Biochemist: The target is a FAS1-like dehydratase domain-containing protein from a Deltaproteobacteria bacterium, possibly just one domain of it. The binder is a nanobody of 116 residues, and both chains are numbered sequentially as shown.
Target sequence: MIGLGDELGPRPRAAVSAAEVAAYVGAGQMREQLFTDAAYAQRLGFADIIVPGPMLTAFIERFLRVELPGWRLERLSTTFRVPTPIDRSLVFRGAITEHHEMPDGERLVCDVLIEHQDSQPDRTHGERAVTGTATLYRAR
Starting design: EVQLVESGGGQVETGGSLRLSCQASGSTSLIIMSAWFRQRPGKEREFVATIIIANGRTTYGSSVKGRFTISRDNAKSTVYLQMNSLKPEDTAVYYCYAFDGSRSSWGQGTQVTVSS

Modelled complex:
Amino acid sequence: MIGLGDELGPRPRAAVSAAEVAAYVGAGQMREQLFTDAAYAQRLGFADIIVPGPMLTAFIERFLRVELPGWRLERLSTTFRVPTPIDRSLVFRGAITEHHEMPDGERLVCDVLIEHQDSQPDRTHGERAVTGTATLYRAR
Amino acid sequence: EVQLVESGGGQVETGGSLRLSCQASGSTSLIIMSAWFRQRPGKEREFVATIIIANGRTTYGSSVKGRFTISRDNAKSTVYLQMNSLKPEDTAVYYCYAFDGSRSSWGQGTQVTVSS
């Protein structure tokens, strides 16, 4: 039984690989060198190439699908807070903040976030890289 | 889309100070990181300083740490670079940079010349 105050996750994910980013960038025809060229990213002060923001949003959609089976995602609003390089393990978390009974079903509102689980000292360690709010629906 | 316009460049004597400004316009609420880069004569463009908008965290290149300070005025969508104790090797075109998670944006650059 899922309801107000219930937590989603924590769900760890291994660092996104360069190959995973390359596949996403190719499919989306993105042209940003920060996503494909490590030497370029390093000259710009990043540790390595950067995971595209839309890719992180897609990960949150998957996290919600796994944590709330049978619920349909109606809306997801995200805020990107810090860049996510490929050498950062991630943790997904969420919490149910509203639960509404409807004539034809139920609606949930939840907070979601991605944290960096970084072994590198003094950088985005423990940083909330993405925050967001989702609305989900389940018919009776 | 974000547009960036630098100002505040010019000529200054060794040991002097300058303050650069970078005014952002367009989808400025989407910017997650702003930075300054520079290109010295005959050299590749190099990192100078970054600021993460959400938490104010800054990072500096080793050749400028302790002398340069990056800051931001969120209400004005403006990023600054305070340059103190300037040296002739700081002579460069300085570029403002912003990243929104999907795209990098660059300014056109402003010349800083440090004379002996």
How does the starting design sit on the target?

Structural biologist: All three CDR loops take part, with help from the framework. In CDR1, Ile32 rests on the target's Phe80 and Pro83, and Met33 on its Phe46. In CDR2, Ile52 meets the target's Val82 and Pro83, Ala54 lies against Arg81, and Asn55 and Arg57 both bond to Glu127, Arg57 through a salt bridge. In CDR3, Phe99 sits among the target's Glu32, Leu34, Phe35 and Ile50, Tyr97 lies on Leu44, Gly101 pairs backbone to backbone with Gly53, and Ser104 hydrogen-bonds to Glu32. Framework residues Phe37, Glu44 and Trp106 add contacts with the target's Arg43 and Leu44. Keep in mind that the structures are models and the binding effects are a scoring model's predictions from them; nothing here was measured.

Biochemist: Take I32L, A54Y and F99V together. The old residues touch the target's Phe80 and Pro83, its Arg81, and the Glu32, Leu34, Phe35 and Ile50 group, respectively. Do these replacements improve binding, or are they a liability?

Structural biologist: They're a liability, with a large predicted loss, so the starting design stays the running best. The model can't place the three new side chains reliably, so there are no new contacts to read. One plausible factor is that valine gives up the aromatic ring Phe99 offers a largely hydrophobic patch, though the trio can't be separated.

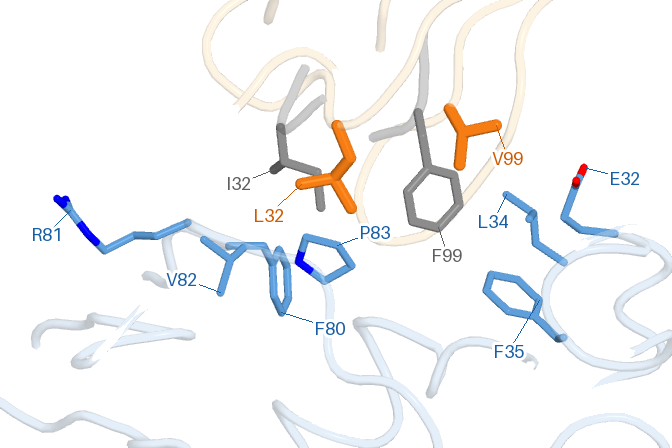
Close-up of I32L and F99V, old side chains gray and new ones orange, with the target's Glu32, Leu34, Phe35, Phe80, Arg81, Val82 and Pro83 in blue. Throughout, dashed lines are the polar contacts of just the one model drawn; the text goes by what most predictions agree on, which may be fewer bonds.

Biochemist: Say whether G101F with R103G raises binding. Gly101 makes that backbone pairing with the target's Gly53, while Arg103 only grazes Glu32.

Structural biologist: It doesn't; predicted binding drops a long way, and neither replacement is kept. Again the model settles on no trustworthy placement for either residue. Phenylalanine is far bulkier than glycine, which may not suit a spot where the backbone itself comes close to the target.

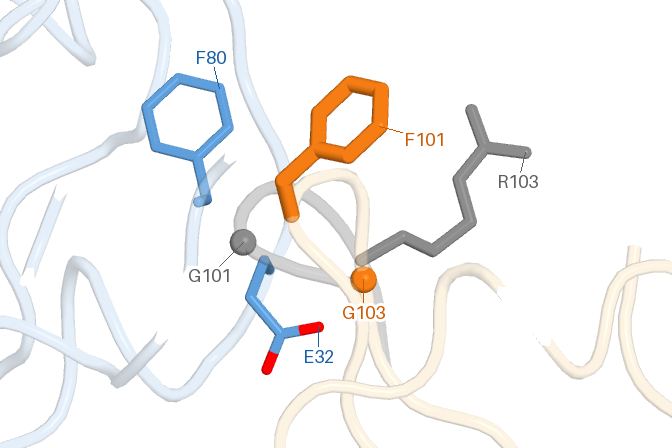
Close-up of G101F and R103G with the target's Glu32 and Phe80.

Biochemist: Should I prioritize L30S plus S102V when choosing which binders to make? Leu30 has no lasting contact with the target, and Ser102 lightly brushes Met30, Glu32, Phe35 and Pro54.

Structural biologist: Yes, prioritize the pair; binding is predicted to rise, and both replacements carry forward into a new running best. Val102 now settles against the target's Pro54, and the unchanged Ile32 also reaches Arg81. A nonpolar side chain facing a proline is a reasonable explanation, but Ser30 still touches nothing steadily, and the two aren't tested apart.

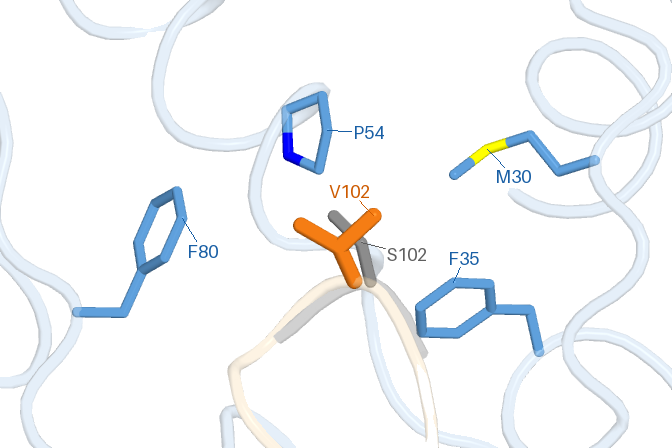
Close-up of S102V with the target's Met30, Phe35, Pro54 and Phe80.

Biochemist: Now S34T, V102S and R103S on that running best. Ser34 has no steady contact, Val102 sits on the target's Pro54, and Arg103 skims Glu32. Would they make the binder better?

Structural biologist: Probably not; the design looks much worse in the predictions, and the running best stands. Ser102 slips back to light contact with the target's Met30, Glu32, Phe35 and Pro54, Ser103 still only skims Glu32, and Thr34 touches nothing steadily. Losing the nonpolar contact at 102 may contribute, as may losing arginine's positive charge near Glu32.

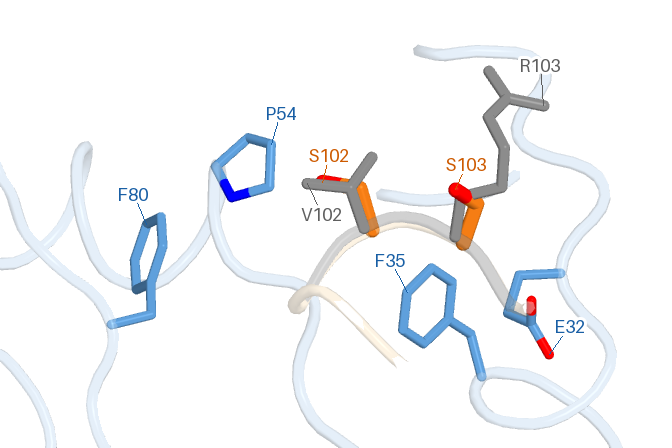
Close-up of V102S and R103S with the target's Glu32, Phe35, Pro54 and Phe80.

Biochemist: Does the variant with M33F and F99W lose affinity for the target? Met33 rests on the target's Phe46, and Phe99 on Glu32, Leu34, Phe35 and Ile50.

Structural biologist: Yes, some affinity is predicted to be lost, and the running best is unchanged. Phe33 actually spreads over more of the target: Leu34, Leu44, Phe46 and Pro83. Trp99 keeps Glu32, Leu34 and Phe35 but leaves Ile50, and Ile32 loses Arg81. Tryptophan may simply be too large for the place phenylalanine fills.

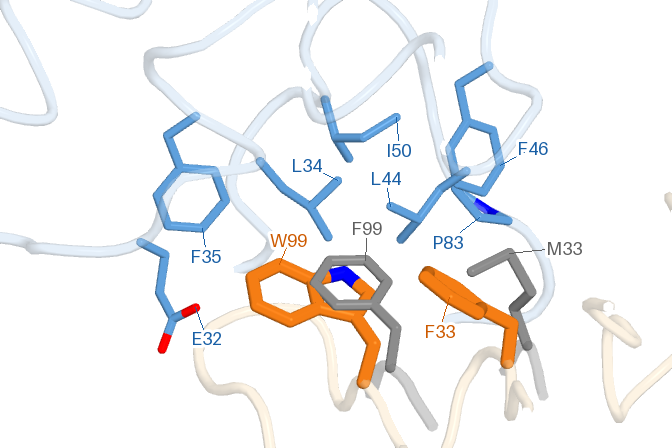
Close-up of M33F and F99W with the target's Glu32, Leu34, Phe35, Leu44, Phe46, Ile50 and Pro83.

Biochemist: What do F99I and S104N do to binding? Phe99 has the same four neighbors as before, and Ser104 bonds to the target's Glu32 through both backbone and side chain.

Structural biologist: They weaken it severely, by prediction, and are dropped. Neither new residue gets a dependable position in the model. Isoleucine is nonpolar but not aromatic, so losing the ring is again a possible cause. Asparagine's share is unknown.

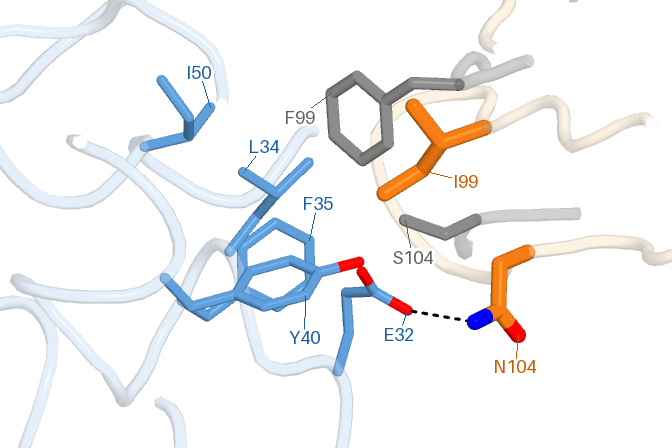
Close-up of F99I and S104N with the target's Glu32, Leu34, Phe35, Tyr40 and Ile50.

Biochemist: Consider R57H and V102L. Arg57 forms the salt bridge with the target's Glu127, and Val102 sits on Pro54. Is this an improvement or a liability?

Structural biologist: It's a liability, with a large predicted loss; the running best keeps Arg57 and Val102. His57 turns to the target's Arg123, bonding to its backbone, while Leu102 stays on Pro54. Thr50 and Ile52 also pick up Arg123, and Asn55 packs against Glu127. Despite those gains, the salt bridge is gone, and histidine's weaker positive charge is a likely part of the reason.

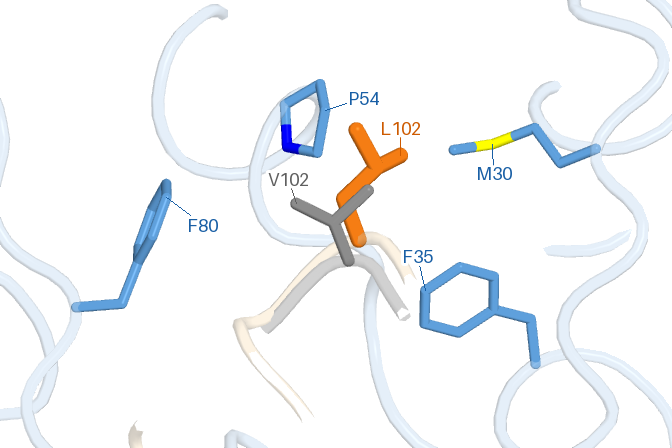
Close-up of V102L with the target's Met30, Phe35, Pro54 and Phe80.

Biochemist: Say whether I32W with G101N raises binding. Ile32 now covers the target's Phe80, Arg81, Val82 and Pro83, and Gly101 still pairs with Gly53.

Structural biologist: It doesn't; it is predicted to lower binding sharply, so both residues stay as they were. The model has no reliable placement for Trp32 or Asn101. Both replacements are larger than what they replace, which may crowd a close-fitting surface.

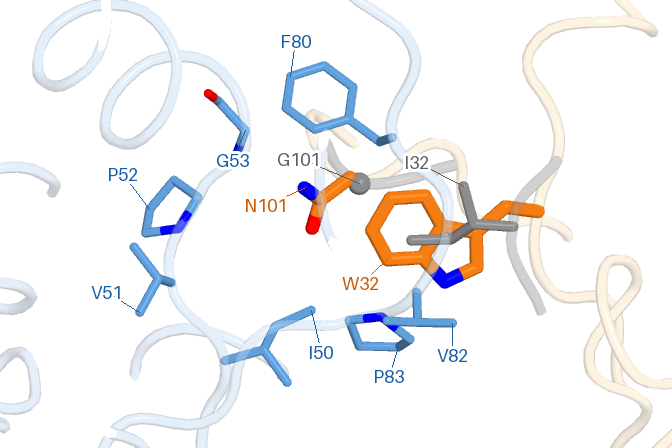
Close-up of I32W and G101N with the target's Ile50, Val51, Pro52, Gly53, Phe80, Val82 and Pro83.

Biochemist: Should I prioritize A54V and G101Y? Ala54 lies on the target's Arg81, and Gly101 has its backbone pairing with Gly53.

Structural biologist: No, deprioritize them; binding is predicted to fall heavily, and the running best holds. Yet Tyr101 gathers many contacts: it packs on the target's Ile50, Pro52, Gly53, Leu56, Phe80 and Pro83, and hydrogen-bonds to Thr84 and the backbone of Val82. Val54 stays on Arg81, but Ile32 loses it. The Gly53 pairing is gone too, and the cost of fitting a bulky ring there may outweigh the added contacts.

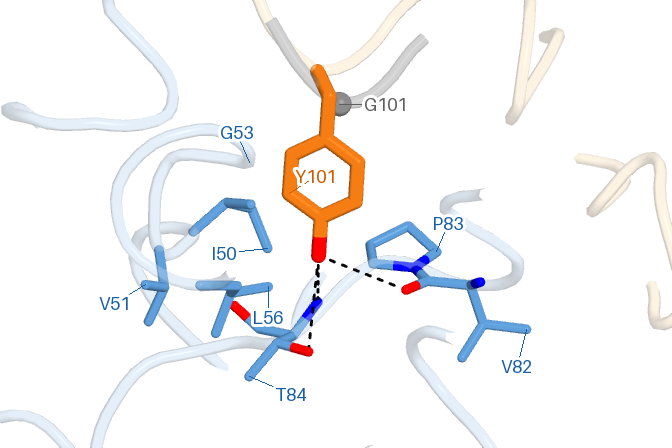
Close-up of G101Y with the target's Ile50, Val51, Gly53, Leu56, Val82, Pro83 and Thr84.

Biochemist: Would I32M, Y97E and S104I make the binder better? Ile32 covers the target's Phe80 through Pro83, Tyr97 lies on Leu44, and Ser104 bonds to Glu32 by backbone and side chain.

Structural biologist: Probably, yes; predicted binding improves, and all three join Ser30 and Val102 in the running best. Met32 keeps its predecessor's four contacts. Glu97 hydrogen-bonds to the target's Tyr40, and Ile104 keeps the backbone bond to Glu32 while packing on Glu32 and Tyr40. Phe37 reaches Tyr40 as well. In exchange, Asn55 and Arg57 let go of Glu127, and Ile52 leaves Val82. The new polar and nonpolar contacts around Tyr40 may pay for that, but no single replacement can claim the credit.

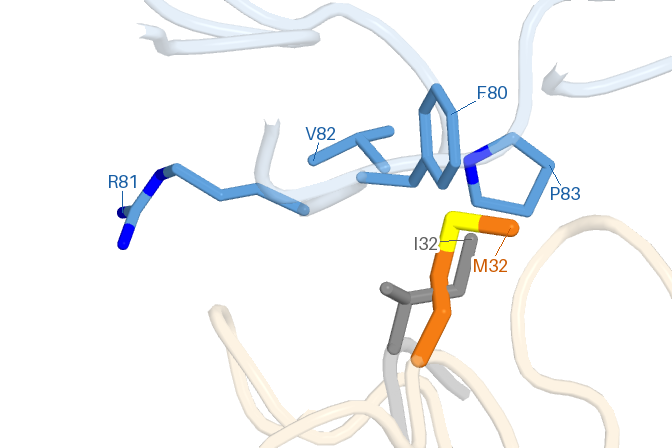
Close-up of I32M with the target's Phe80, Arg81, Val82 and Pro83.

Biochemist: Next, E97Y and V102Y, which restores the original tyrosine at 97. Glu97 bonds to the target's Tyr40, and Val102 sits on Pro54. Does this variant lose affinity?

Structural biologist: Yes, affinity is predicted to drop, and Glu97 and Val102 remain. Tyr97 only grazes the target's Leu34 and Tyr40, while Tyr102 packs on Pro54 and Phe80. Thr59 gains Leu44, but Phe37 loses it, and Ile104 loses Tyr40. The missing hydrogen bond from Glu97 is a plausible contributor.

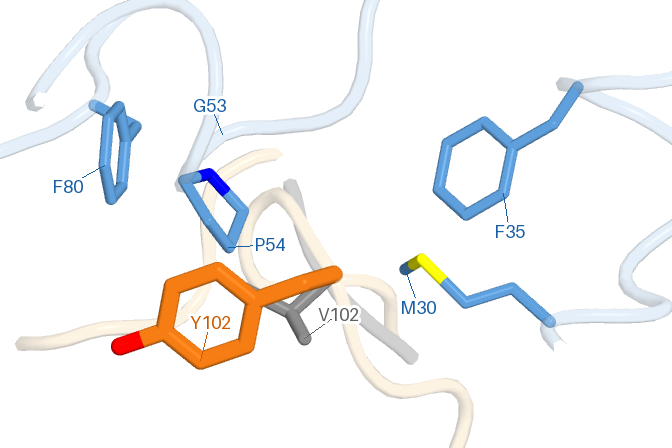
Close-up of V102Y with the target's Met30, Phe35, Gly53, Pro54 and Phe80.

Biochemist: What do M32Y and I52L do to binding? Met32 covers the target's Phe80, Arg81, Val82 and Pro83, and Ile52 rests on Pro83.

Structural biologist: They weaken it greatly, the predictions say, and neither is adopted. The contacts don't explain why: Tyr32 keeps all four neighbors, Leu52 adds the target's Val82 and Arg123 to Pro83, Met33 gains Leu34, and Asn55 regains its bond to Glu127.

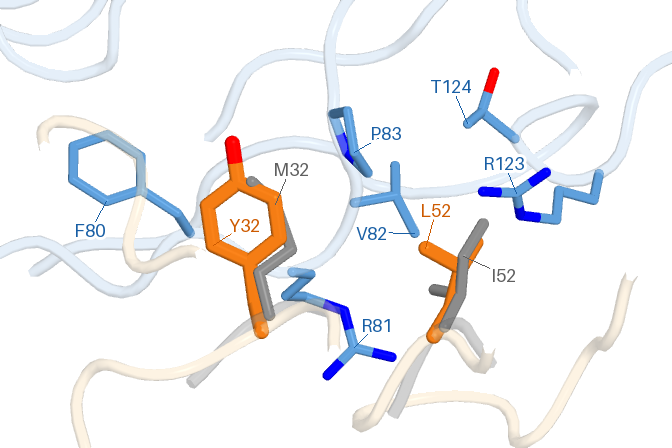
Close-up of M32Y and I52L with the target's Phe80, Arg81, Val82, Pro83, Arg123 and Thr124.

Biochemist: Then T59A, V102A and R103P. Thr59 hydrogen-bonds to the target's Arg123, Val102 sits on Pro54, and Arg103 grazes Glu32. Improvement or liability?

Structural biologist: A liability, and a large one by prediction; the running best is untouched. Ala59 merely skims the target's Leu44, Gly45 and Arg123, Ala102 shifts to Phe35, and Pro103 packs on Glu32. Elsewhere, Thr50 loses Leu44, Glu97 loses Tyr40, and Phe99 loses Phe35. Alanine can't replace threonine's side-chain hydrogen bond, which may be one part of a broad loss.

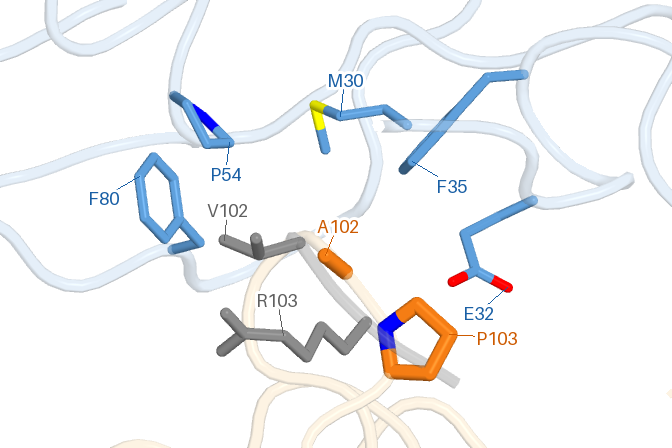
Close-up of V102A and R103P with the target's Met30, Glu32, Phe35, Pro54 and Phe80.

Biochemist: Say whether M33V with G101T raises binding. Met33 rests on the target's Phe46, and Gly101 pairs with Gly53.

Structural biologist: It doesn't; a large drop is predicted, and Met33 and Gly101 stay. The contacts offer no explanation. Val33 keeps Phe46 and adds the target's Pro83, Thr101 keeps the backbone pairing and adds Phe80, Ile52 gains Val82, and Arg57 recovers its salt bridge with Glu127.

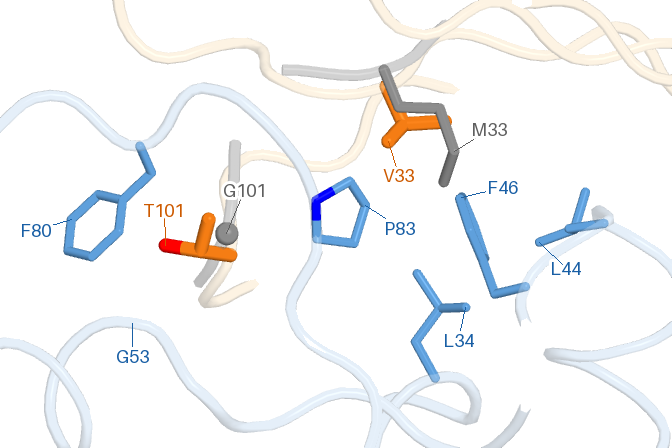
Close-up of M33V and G101T with the target's Leu34, Leu44, Phe46, Gly53, Phe80 and Pro83.

Biochemist: Should I prioritize T58F, T59N and F99Y? Thr58 has no steady contact, Thr59 bonds to the target's Arg123, and Phe99 sits among Leu34, Phe35 and Ile50.

Structural biologist: No, deprioritize them; binding is predicted to fall, and none is carried forward. Tyr99 holds the same three neighbors, and Phe58 still finds no steady one. Asn59 only brushes the target's Arg43, Leu44 and Gly45. Ile52 gains Val82, and Asn55 and Arg57 regain Glu127. The lost Thr59 bond may matter, as may tyrosine's added hydroxyl in a mostly nonpolar patch.

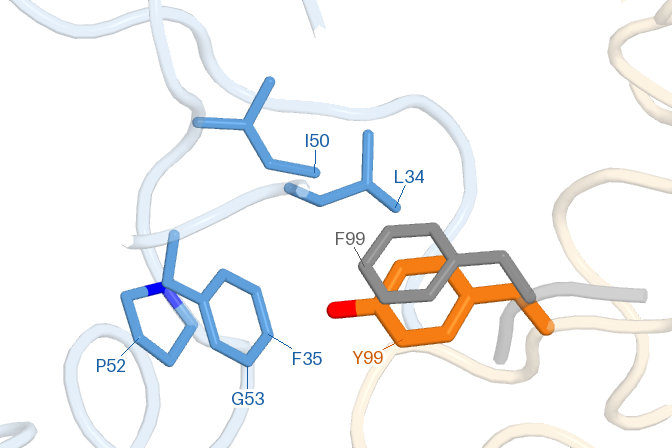
Close-up of F99Y with the target's Leu34, Phe35, Ile50, Pro52 and Gly53.

Biochemist: Would I52V, A54I and I104L make the binder better? Ile52 rests on the target's Pro83, Ala54 on Arg81, and Ile104 on Glu32 and Tyr40, with its backbone bonded to Glu32.

Structural biologist: Probably not; it looks worse in the predictions, and the running best remains. Val52 and Ile54 keep their predecessors' contacts. Leu104 keeps both contacts with Glu32 but loses the target's Tyr40, a possible reason for the decline. Asn55 regains Glu127 and Thr59 gains Leu44, without rescuing the design.

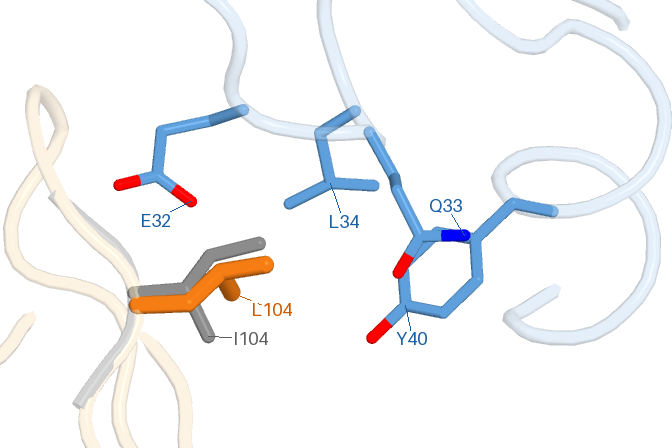
Close-up of I104L with the target's Glu32, Gln33, Leu34 and Tyr40.

Biochemist: And M33Y with F99W? Met33 rests on the target's Phe46, and Phe99 on Leu34, Phe35 and Ile50. Does this variant lose affinity?

Structural biologist: Yes, a great deal is predicted to be lost, and both replacements are rejected. Tyr33 touches the target's Leu34 and Phe46, Trp99 keeps all three neighbors, and Ile52 gains Val82. But Glu97 loses its bond to Tyr40, and Ile104 loses both Tyr40 and its backbone bond to Glu32. Two bulkier aromatic residues may disturb the loop around them.

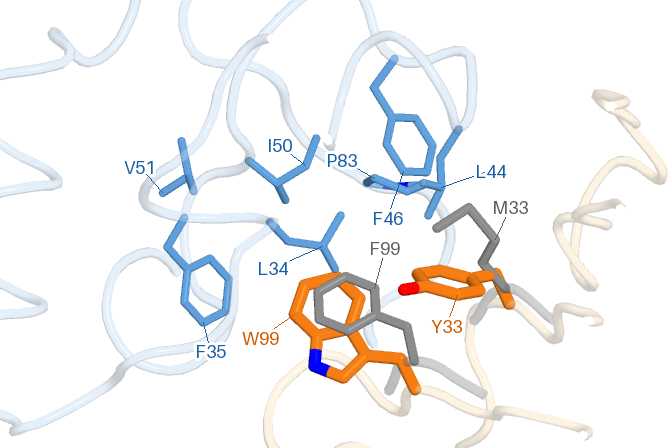
Close-up of M33Y and F99W with the target's Leu34, Phe35, Leu44, Phe46, Ile50, Val51 and Pro83.

Biochemist: So which design ends up best overall?

Structural biologist: The one carrying L30S, I32M, Y97E, S102V and S104I, with a large predicted gain over the starting design.
Best design: EVQLVESGGGQVETGGSLRLSCQASGSTSSIMMSAWFRQRPGKEREFVATIIIANGRTTYGSSVKGRFTISRDNAKSTVYLQMNSLKPEDTAVYYCEAFDGVRISWGQGTQVTVSS

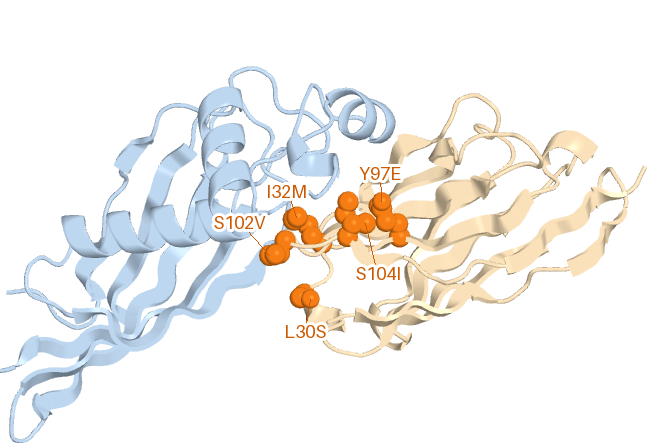
The whole final complex, target pale blue and binder pale orange, with the side chains that differ from the start shown as orange spheres.

Biochemist: What does this target want from a binder?

Structural biologist: The predictions favor a mostly nonpolar surface with a few well-placed polar contacts. At 99, keep phenylalanine for the target's Leu34, Phe35 and Ile50; valine, isoleucine, tyrosine and tryptophan all appear only in designs that fall. At 101, keep glycine: every larger residue tried comes with a large predicted loss, even threonine, which preserves the pairing with Gly53.

At 102, valine against the target's Pro54 is favored over serine, alanine, leucine or tyrosine. At 32, a flexible nonpolar methionine suits the stretch from Phe80 to Pro83, while leucine, tryptophan and tyrosine sit in losing designs. Around the target's Tyr40, glutamate at 97 and isoleucine at 104 look like good partners. Met33, Ile52 and Ala54 are best left alone, as is Thr59 for its bond to Arg123. Arg57 and Arg103 also look worth keeping, although Arg103 makes little contact.

Avoid adding bulk just to collect contacts, since several designs gain them and still fall. And hold all of this with some doubt: every design changes at least two residues at once, so no position is tested alone.